# Nanobody variants against a CoA-binding protein

The target is a CoA-binding protein.

Target sequence: MSPDQVKQILLDTKTIAVVGMSSRADRPSNDVPKYLKEHGYQIVPINPNAQEILGEKAYPNLLAIPPELKIDTVQIFLRSEEVLPVVQDAIKIGAKAIWMQEGVRNEQAAVRAEEAGLLVVQDRCMRAAHRFFFAEPKK

Starting nanobody: EVQLVESGGGLVQAGGSLRLFCAASGFTVSDYLMAWLRQAPGKRREWVALIESDGEIYYADSVKDRFTISRDNAKNTVSLQMNSLKPEDTAIYFCARISSSRDVLWGQGTQVTVSS

Predicted starting complex, target first:
């Protein structure tokens, strides 16, 4: 996927469901979504063991999200072998993109998502991509 | 301690060439995604070229086939060869290091001015 295609996903996304989100502030699965929230994205945590993360109501799975809460991008912080069921649920809820974080890659899930018309990013940090395209120079 | 310093900018006639250099200190360039971006007067900063740590290279459509990014691991530098320059290429050019960690590291930029 080209850099301009990745940029377009970031521009079109408003609401991100974060699958595998941690309540621990020292984990990438907390720190990355925190950055995204601070930069204007609505975060919807998916974690079966938490009621709230970063001040946002958490849901046990994607299907538990209220239908009126439209999800644009499903961000995945899971082991690669766990991705396919999440992608199937993302299709059911009408997500537009799948974003597999660093170290997360599943070709079967990617094919399934693409066949359903979803955009797919694999093995890439969404925070790093956002910084690349939109961060201002610092001293 | 960690910094990027761009050089090689200047004034050049349309159709000419320039080579920009980005010297890194405090880290190894081949460990990171390294990029060139530019900001023209009155415009947003835009990406120009990047090289990933594994060596994969991408170019923006506007510079494809005219610009070449490369890195020199022995000198710990990234460079941008700019050929067939157009007035539209006039901008401040920035080198950047991108990581999954918190901060993008930016250089101070080097001015490229292409006269018609």
């Amino acid at each position: 996927m080209s850099p301009d295609q990745v940029k377009q996903i970031l521009l079109d996304t408003k609401t991100i469901a974060v699958v595998g989100m941690s309540s621990r502030a020292d984990r990438p699965s907390n720190d990355v979504p925190k950055y995204l929230k601070e930069h204007g994205y609505q975060i919807v945590p998916i974690n079966p063991n938490a009621q709230e993360i970063l001040g946002e109501k958490a849901y046990p799975n994607l299907l538990a999200i209220p239908p009126e809460l439209k999800i644009d991008t499903v961000q995945i912080f899971l082991r690669s072998e766990e991705v396919l069921p999440v992608v199937q649920d993302a299709i059911k809820i009408g997500a537009k993109a799948i974003w597999m974080q660093e170290g997360v890659r599943n070709e079967q899930a990617a094919v399934r998502a693409e066949e359903a018309g979803l955009l797919v990013v694999q093995d890439r940090c969404m925070r790093a991509a956002h910084r690349f395209f939109f961060a201002e120079p610092k001293k | 301690e960690v910094q990027l310093v761009e050089s090689g900018g200047g004034l050049v006639q349309a159709g000419g060439s320039l080579r920009l250099f980005c010297a890194a200190s405090g880290f190894t360039v081949s460990d990171y995604l390294m990029a060139w971006l530019r900001q023209a007067p009155g415009k947003r900063r835009e990406w120009v070229a990047l090289i990933e740590s594994d060596g994969e290279i991408y170019y923006a459509d506007s510079v494809k086939d005219r610009f070449t990014i490369s890195r020199d691991n022995a000198k710990n530098t990234v460079s941008l060869q700019m050929n067939s320059l157009k007035p539209e290429d006039t901008a401040i050019y920035f080198c950047a290091r991108i990581s999954s960690s918190r901060d993008v590291l930016w250089g101070q930029g080097t001015q490229v001015t292409v006269s018609s």

Every structure and binding outcome described here is predicted by computation rather than measured.

## 1. Position 100

The first change is serine 100 to isoleucine, in the binder's CDR3. The serine rests against target Cys125 and makes a backbone hydrogen bond to target Arg127. The variant ranks lower, so the starting design remains the running best. No reliable binding arrangement emerges, possibly because a branched side chain crowds this spot.

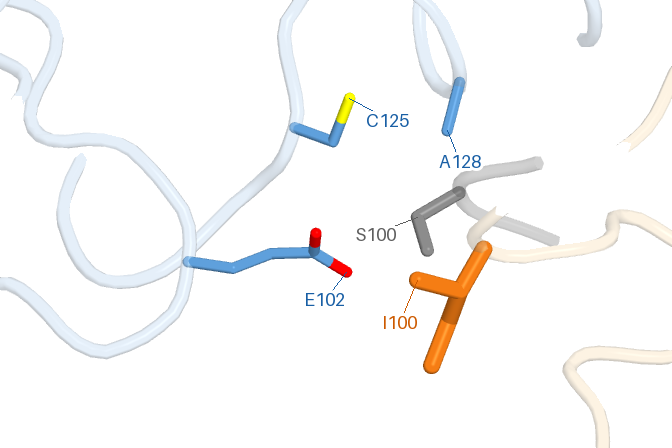
Serine 100 (gray) to isoleucine (orange), overlaid on the earlier pose, with target Glu102, Cys125 and Ala128 in blue. Here and below, any dashes link polar atoms that lie close in one sampled model; the text follows the consensus of the predictions, so the two can differ.

## 2. Position 58

In CDR2, changing tyrosine 58 to histidine alters a ring that lies against target Pro3. This ranks higher and becomes the running best. Histidine keeps the same partner, as suits a flat ring beside proline, so the contacts do not explain the gain.

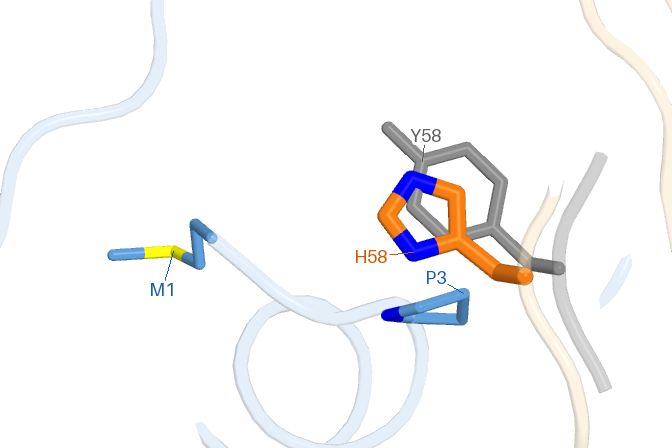
Tyrosine 58 to histidine, with target Met1 and Pro3.

## 3. Position 102

Arginine 102 to glycine removes a CDR3 side chain that only grazes target Arg131. The result ranks lower, and arginine stays. Gly102 makes a backbone hydrogen bond to Arg131, but binder Ser100 loses its contacts with target Cys125 and Arg127. Glycine's flexibility may unsettle the neighboring loop.

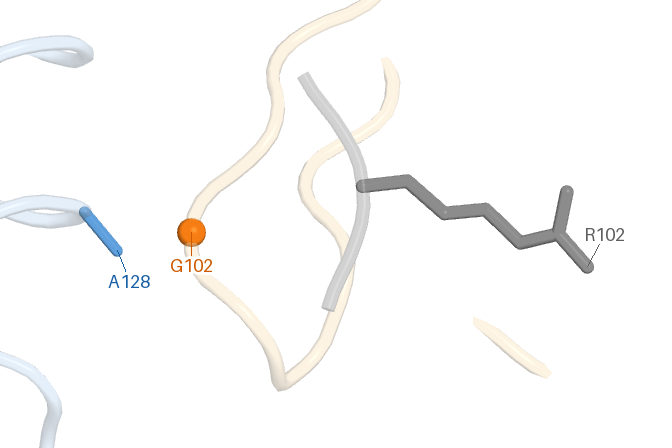
Arginine 102 to glycine near target Ala128, with the old binder overlaid on the new pose.

## 4. Position 58

Histidine 58 to isoleucine replaces the ring against target Pro3 with a branched aliphatic group. It ranks far lower and is dropped. The binder cannot be placed with confidence, suggesting that hydrophobicity is no substitute for a flat face here.

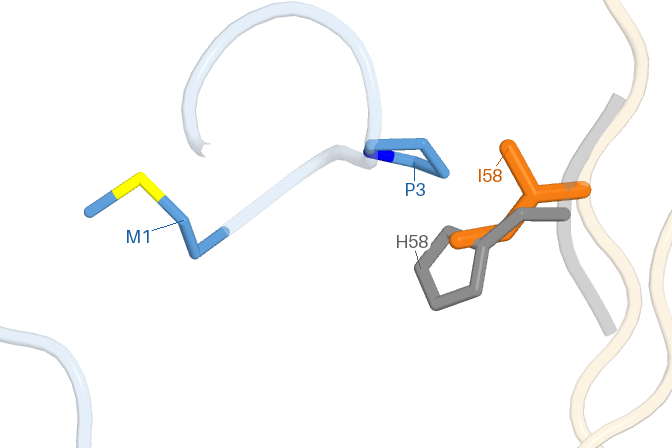
Histidine 58 to isoleucine, with target Met1 and Pro3.

## 5. Position 50

Next comes leucine 50 to serine, at a CDR2 position touching target Pro3 and Phe132. Serine ranks far lower, so leucine is kept. The predicted arrangement is uncertain; a short polar group probably covers this nonpolar patch poorly.

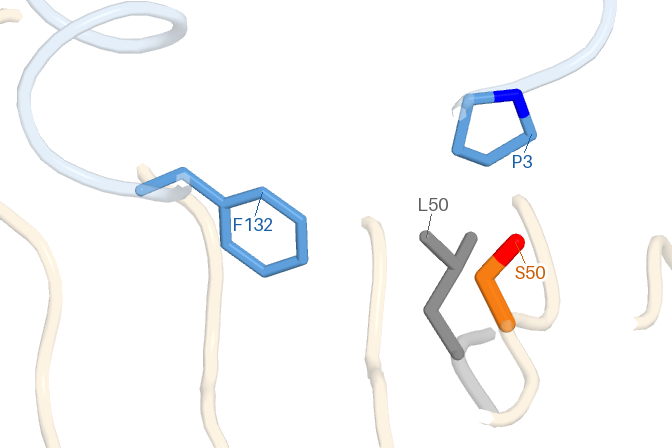
Leucine 50 to serine, with target Pro3 and Phe132.

## 6. Position 58

Histidine 58 to valine puts a small branched side chain where the ring meets target Pro3. The variant ranks far lower, and histidine remains. As with isoleucine, there is no dependable pose, which strengthens the case for an aromatic ring.

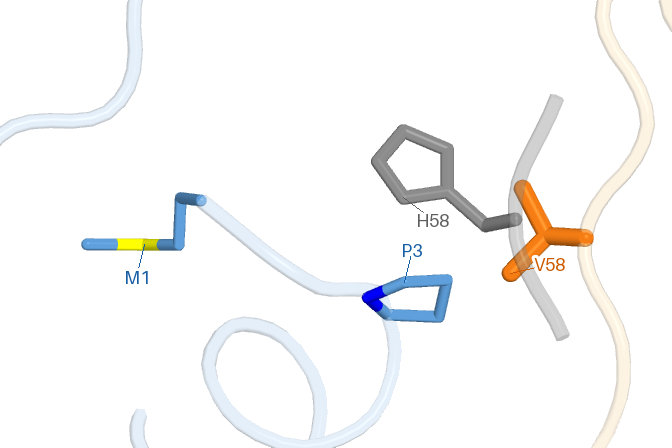
Histidine 58 to valine, with target Met1 and Pro3.

## 7. Positions 50, 58, 100 and 103

This variant combines leucine 50 to methionine, histidine 58 to tyrosine, serine 100 to tyrosine and aspartate 103 to tyrosine. Leu50 and His58 share target Pro3, with Leu50 also reaching Phe132. In CDR3, Ser100 contacts target Glu102, Cys125 and Arg127, while Asp103 forms salt bridges with target Arg131 and Lys138.

The combination ranks far lower and is discarded. Its placement is unresolved. Crowding at 100 and the lost charge at 103 are plausible causes, but neither is isolated.

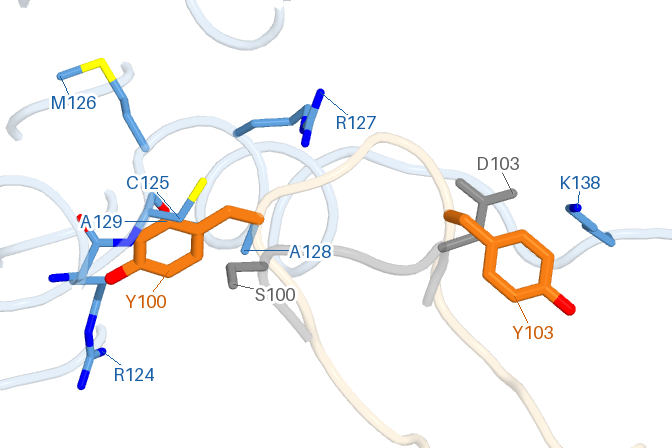
Serine 100 and aspartate 103 to tyrosines, overlaid on the earlier pose, with target Arg124 through Ala129 and Lys138.

## 8. Positions 52, 58, 99 and 102

The changes are glutamate 52 to asparagine, histidine 58 to tyrosine, serine 99 to arginine and arginine 102 to valine. In CDR2, Glu52 forms a salt bridge with target Arg124 and His58 meets target Pro3. In CDR3, Ser99 and Arg102 brush target Ala128 and Arg131, respectively.

Together they rank far lower, and none is kept. No trustworthy complex results. Removing an acid and introducing Arg99 may suit this arginine-rich surface badly, though the effects cannot be separated.

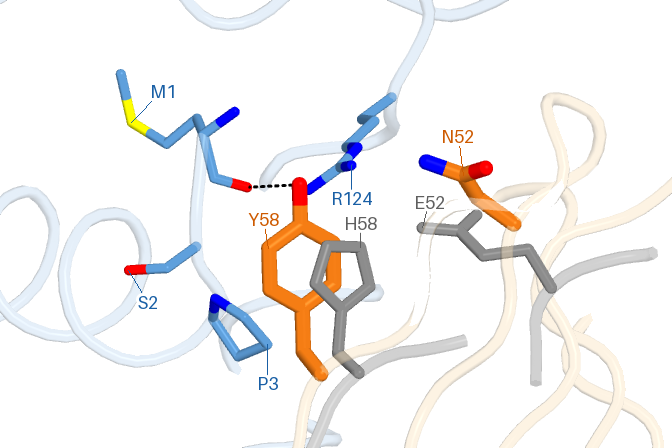
Histidine 58 to tyrosine and glutamate 52 to asparagine, with target Met1, Ser2, Pro3 and Arg124.

## 9. Position 99

Serine 99 to aspartate adds a charge where the binder only skims target Ala128. This ranks higher, and Asp99 joins His58 in the running best. The aspartate makes only glancing contact with target Ala128 and Arg131. Attraction to nearby arginines could contribute, provided the side chain fits, but no salt bridge accounts for the gain.

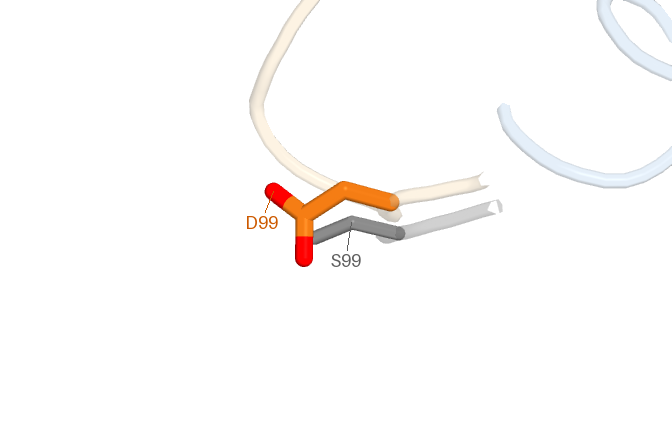
Serine 99 to aspartate, with no target residue close enough to draw.

## 10. Positions 50, 100, 101 and 102

Here leucine 50 goes to phenylalanine, serine 100 to isoleucine, serine 101 to leucine and arginine 102 to phenylalanine. Leu50 contacts target Pro3 and Phe132, and Ser100 engages target Glu102, Cys125 and Arg127. Ser101 lightly touches target Arg127 and Arg131, while Arg102 makes a backbone hydrogen bond to the latter.

The set ranks far lower, leaving the running best unchanged. With no convincing pose to inspect, excess hydrophobic bulk in CDR3 is only an inference, although Ile100 also ranks lower by itself in variant 1.

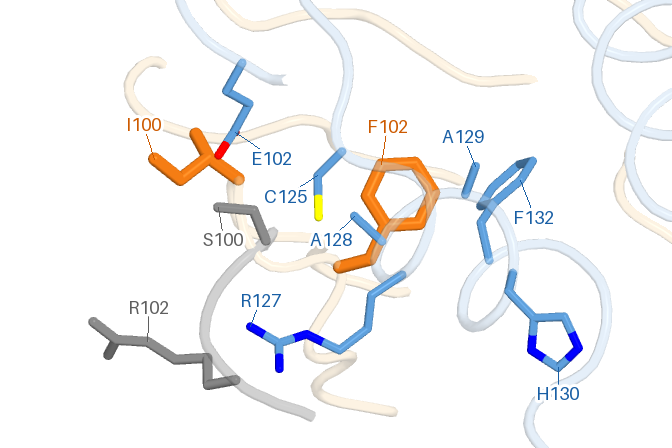
Serine 100 to isoleucine and arginine 102 to phenylalanine, overlaid on the earlier pose, with target residues including Glu102, Cys125, Arg127 and Phe132.

## 11. Positions 35, 50, 58 and 102

Alanine 35 to tyrosine, in CDR1, accompanies leucine 50 to phenylalanine, histidine 58 to tyrosine and arginine 102 to tyrosine. Ala35 and Leu50 lie against target Phe132, Leu50 and His58 against target Pro3, and Arg102 has its backbone bond to target Arg131.

This variant ranks far lower and is set aside. The prediction settles on no clear arrangement. Large rings at 35 and 50 might leave too little room for target Phe132, but no single change can be blamed.

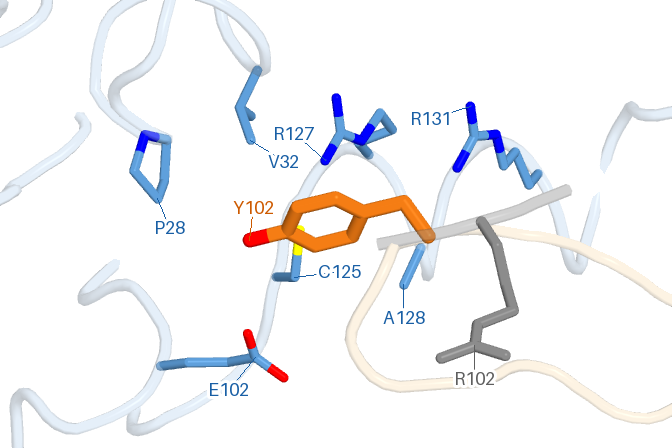
Arginine 102 to tyrosine, overlaid on the earlier pose, with target residues including Pro28, Val32, Arg127 and Arg131.

## 12. Position 99

Aspartate 99 to glutamate lengthens the acid that grazes target Ala128 and Arg131. It ranks far lower, so aspartate stays. Glu99 retains only a faint contact with Ala128, a difference too small to explain the drop. Since the charge is unchanged, side-chain geometry probably matters.

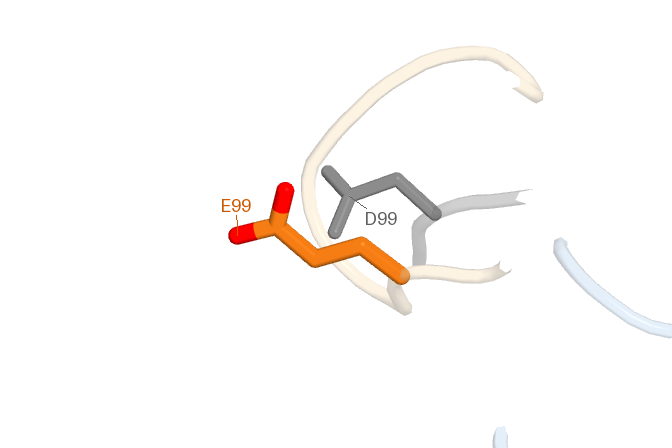
Aspartate 99 to glutamate, with no target residue close enough to draw.

## 13. Position 102

Arginine 102 to glycine is now tried alongside Asp99, where the arginine has a backbone hydrogen bond to target Arg131. The variant ranks far lower and is not kept.

Glycine preserves that bond, binder Ser101 gains a backbone bond to target Arg127, and framework Arg45 meets target Glu136. However, binder Ser100 again loses target Cys125 and Arg127, suggesting a loop rearrangement that costs more than it gains.

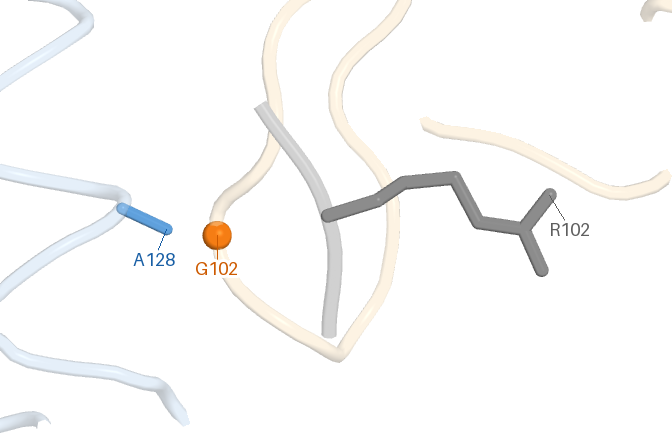
Arginine 102 to glycine beside target Ala128, with the old binder superimposed on the new pose.

## 14. Positions 58, 98, 100 and 102

This variant changes histidine 58 to phenylalanine, isoleucine 98 to proline, serine 100 to glycine and arginine 102 to asparagine. His58 rests on target Pro3, and Ile98 in CDR3 on target Ala128 and Phe132. Ser100 contacts target Glu102, Cys125 and Arg127, and Arg102 has a backbone bond to target Arg131.

It ranks far higher, and all four changes enter the running best. The pose shifts, with Phe58 covering target Met1, Ser2 and Pro3, and Pro98 against target Phe132. Gly100 just brushes target Glu102, while binder Asn102 touches target Cys125 and makes backbone hydrogen bonds to target Glu102 and Arg127.

Binder Asp99 now lies against target Arg124 and hydrogen-bonds to the Cys125 backbone, though it also nears the like charge of target Glu102. Binder Leu50 loses target Phe132, and binder Glu52 loses its salt bridge, but framework Asp61 escapes the like charge of target Asp4. Proline and glycine may reshape CDR3 for a closer fit, although credit belongs to the whole set.

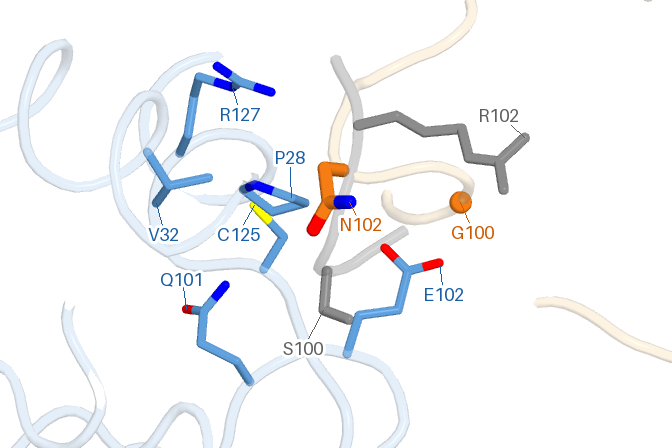
Arginine 102 to asparagine and serine 100 to glycine, with the old binder overlaid on the new pose near target Gln101, Glu102, Cys125 and Arg127.

## 15. Positions 53, 58, 100 and 102

Serine 53 to alanine comes with phenylalanine 58 to tyrosine, glycine 100 to serine and asparagine 102 to arginine. Ser53, in CDR2, has no consistent partner, and Phe58 covers target Met1 through Pro3. Gly100 skims target Glu102, which binder Asn102 contacts along with Cys125 and Arg127.

The result ranks far lower and is dropped. Ala53 still lacks a partner, while Tyr58 keeps the ring's contacts and adds a hydrogen bond to the target Met1 backbone. Ser100 and Arg102 touch the target only lightly, and Asp99 loses its packing against target Arg124 and its bond to Cys125. This points toward a poorer CDR3 fit without isolating a cause.

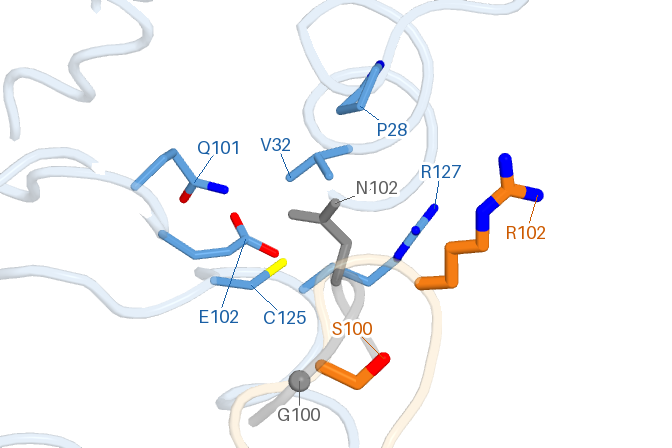
Asparagine 102 to arginine and glycine 100 to serine, with target residues including Glu102, Cys125 and Arg127.

## 16. Position 99

Aspartate 99 to glutamine neutralizes a residue that sits near target Glu102, touches Arg124 and Cys125, and bonds to the Cys125 backbone. The two designs rank about the same, so Asp99 stays. Gln99 lies against target Glu102 and Arg124 and hydrogen-bonds to the Asp123 and Cys125 backbones. Negative charge therefore seems dispensable in this pose.

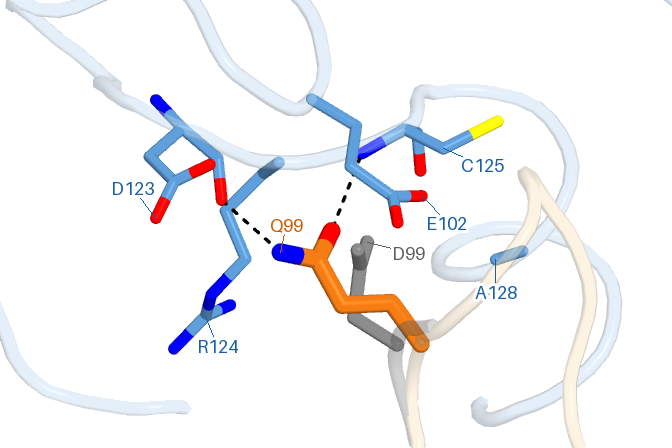
Aspartate 99 to glutamine, with target Glu102, Asp123, Arg124, Cys125 and Ala128.

## 17. Position 99

Aspartate 99 to glutamate extends the acid lying against target Arg124 and Cys125. This ranks far lower, and aspartate is retained. Glu99 forms a salt bridge with Arg124, and binder Gly100 gains a backbone bond to target Glu102. However, the bond to the Cys125 backbone disappears, and binder Phe58 loses target Met1. Since the similarly sized glutamine is tolerated, the trouble is probably length and charge combined.

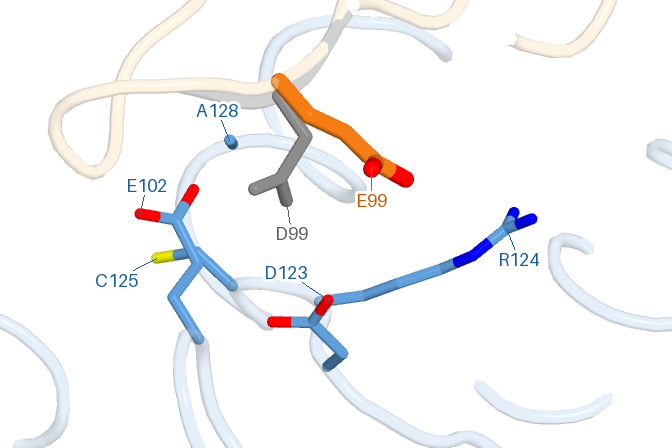
Aspartate 99 to glutamate, with target Glu102, Asp123, Arg124, Cys125 and Ala128.

## What the predictions favor

The best design overall is variant 14, which ranks far higher than the start and differs from it by Phe58, Pro98, Asp99, Gly100 and Asn102.

Final nanobody: EVQLVESGGGLVQAGGSLRLFCAASGFTVSDYLMAWLRQAPGKRREWVALIESDGEIFYADSVKDRFTISRDNAKNTVSLQMNSLKPEDTAIYFCARPDGSNDVLWGQGTQVTVSS

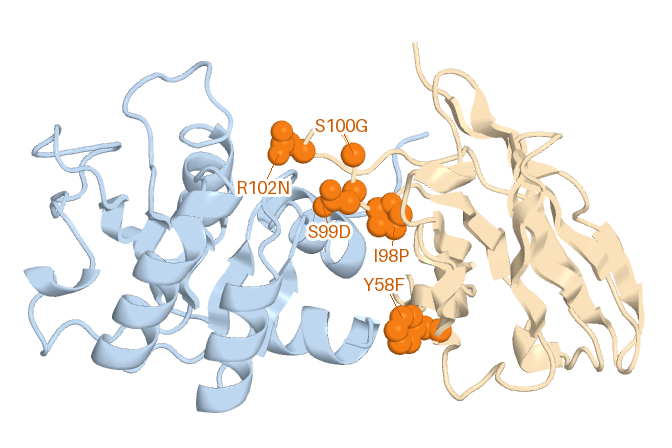
The final complex, with the target pale blue, the binder pale orange and side chains that differ from the start as orange spheres.

Much of the predicted interface rests on positions never varied. Framework Trp47 covers target Pro3, Asp4, Phe132 and Phe133, while Arg45 hydrogen-bonds to the target backbone at Arg131, Phe132 and Ala135. Binder Leu37, Val104 and Trp106 gather around target Phe132, and binder Phe94 and Trp106 meet target Pro137.

Around target Pro3, the predictions favor leucine at binder position 50 and an aromatic ring at 58. In CDR3 they favor Pro98, Gly100 and Asn102 as a group, with aspartate or glutamine at 99 bonding to the target Cys125 backbone and Asp103 pairing with target Arg131.

They disfavor serine at 50, isoleucine or valine at 58, glutamate at 99, isoleucine at 100 and glycine at 102, as well as combinations that add several bulky side chains. The favored binder offers nonpolar surfaces to target Pro3 and Phe132, and a loop of mostly small residues that hydrogen-bonds around target Glu102, Cys125 and Arg127.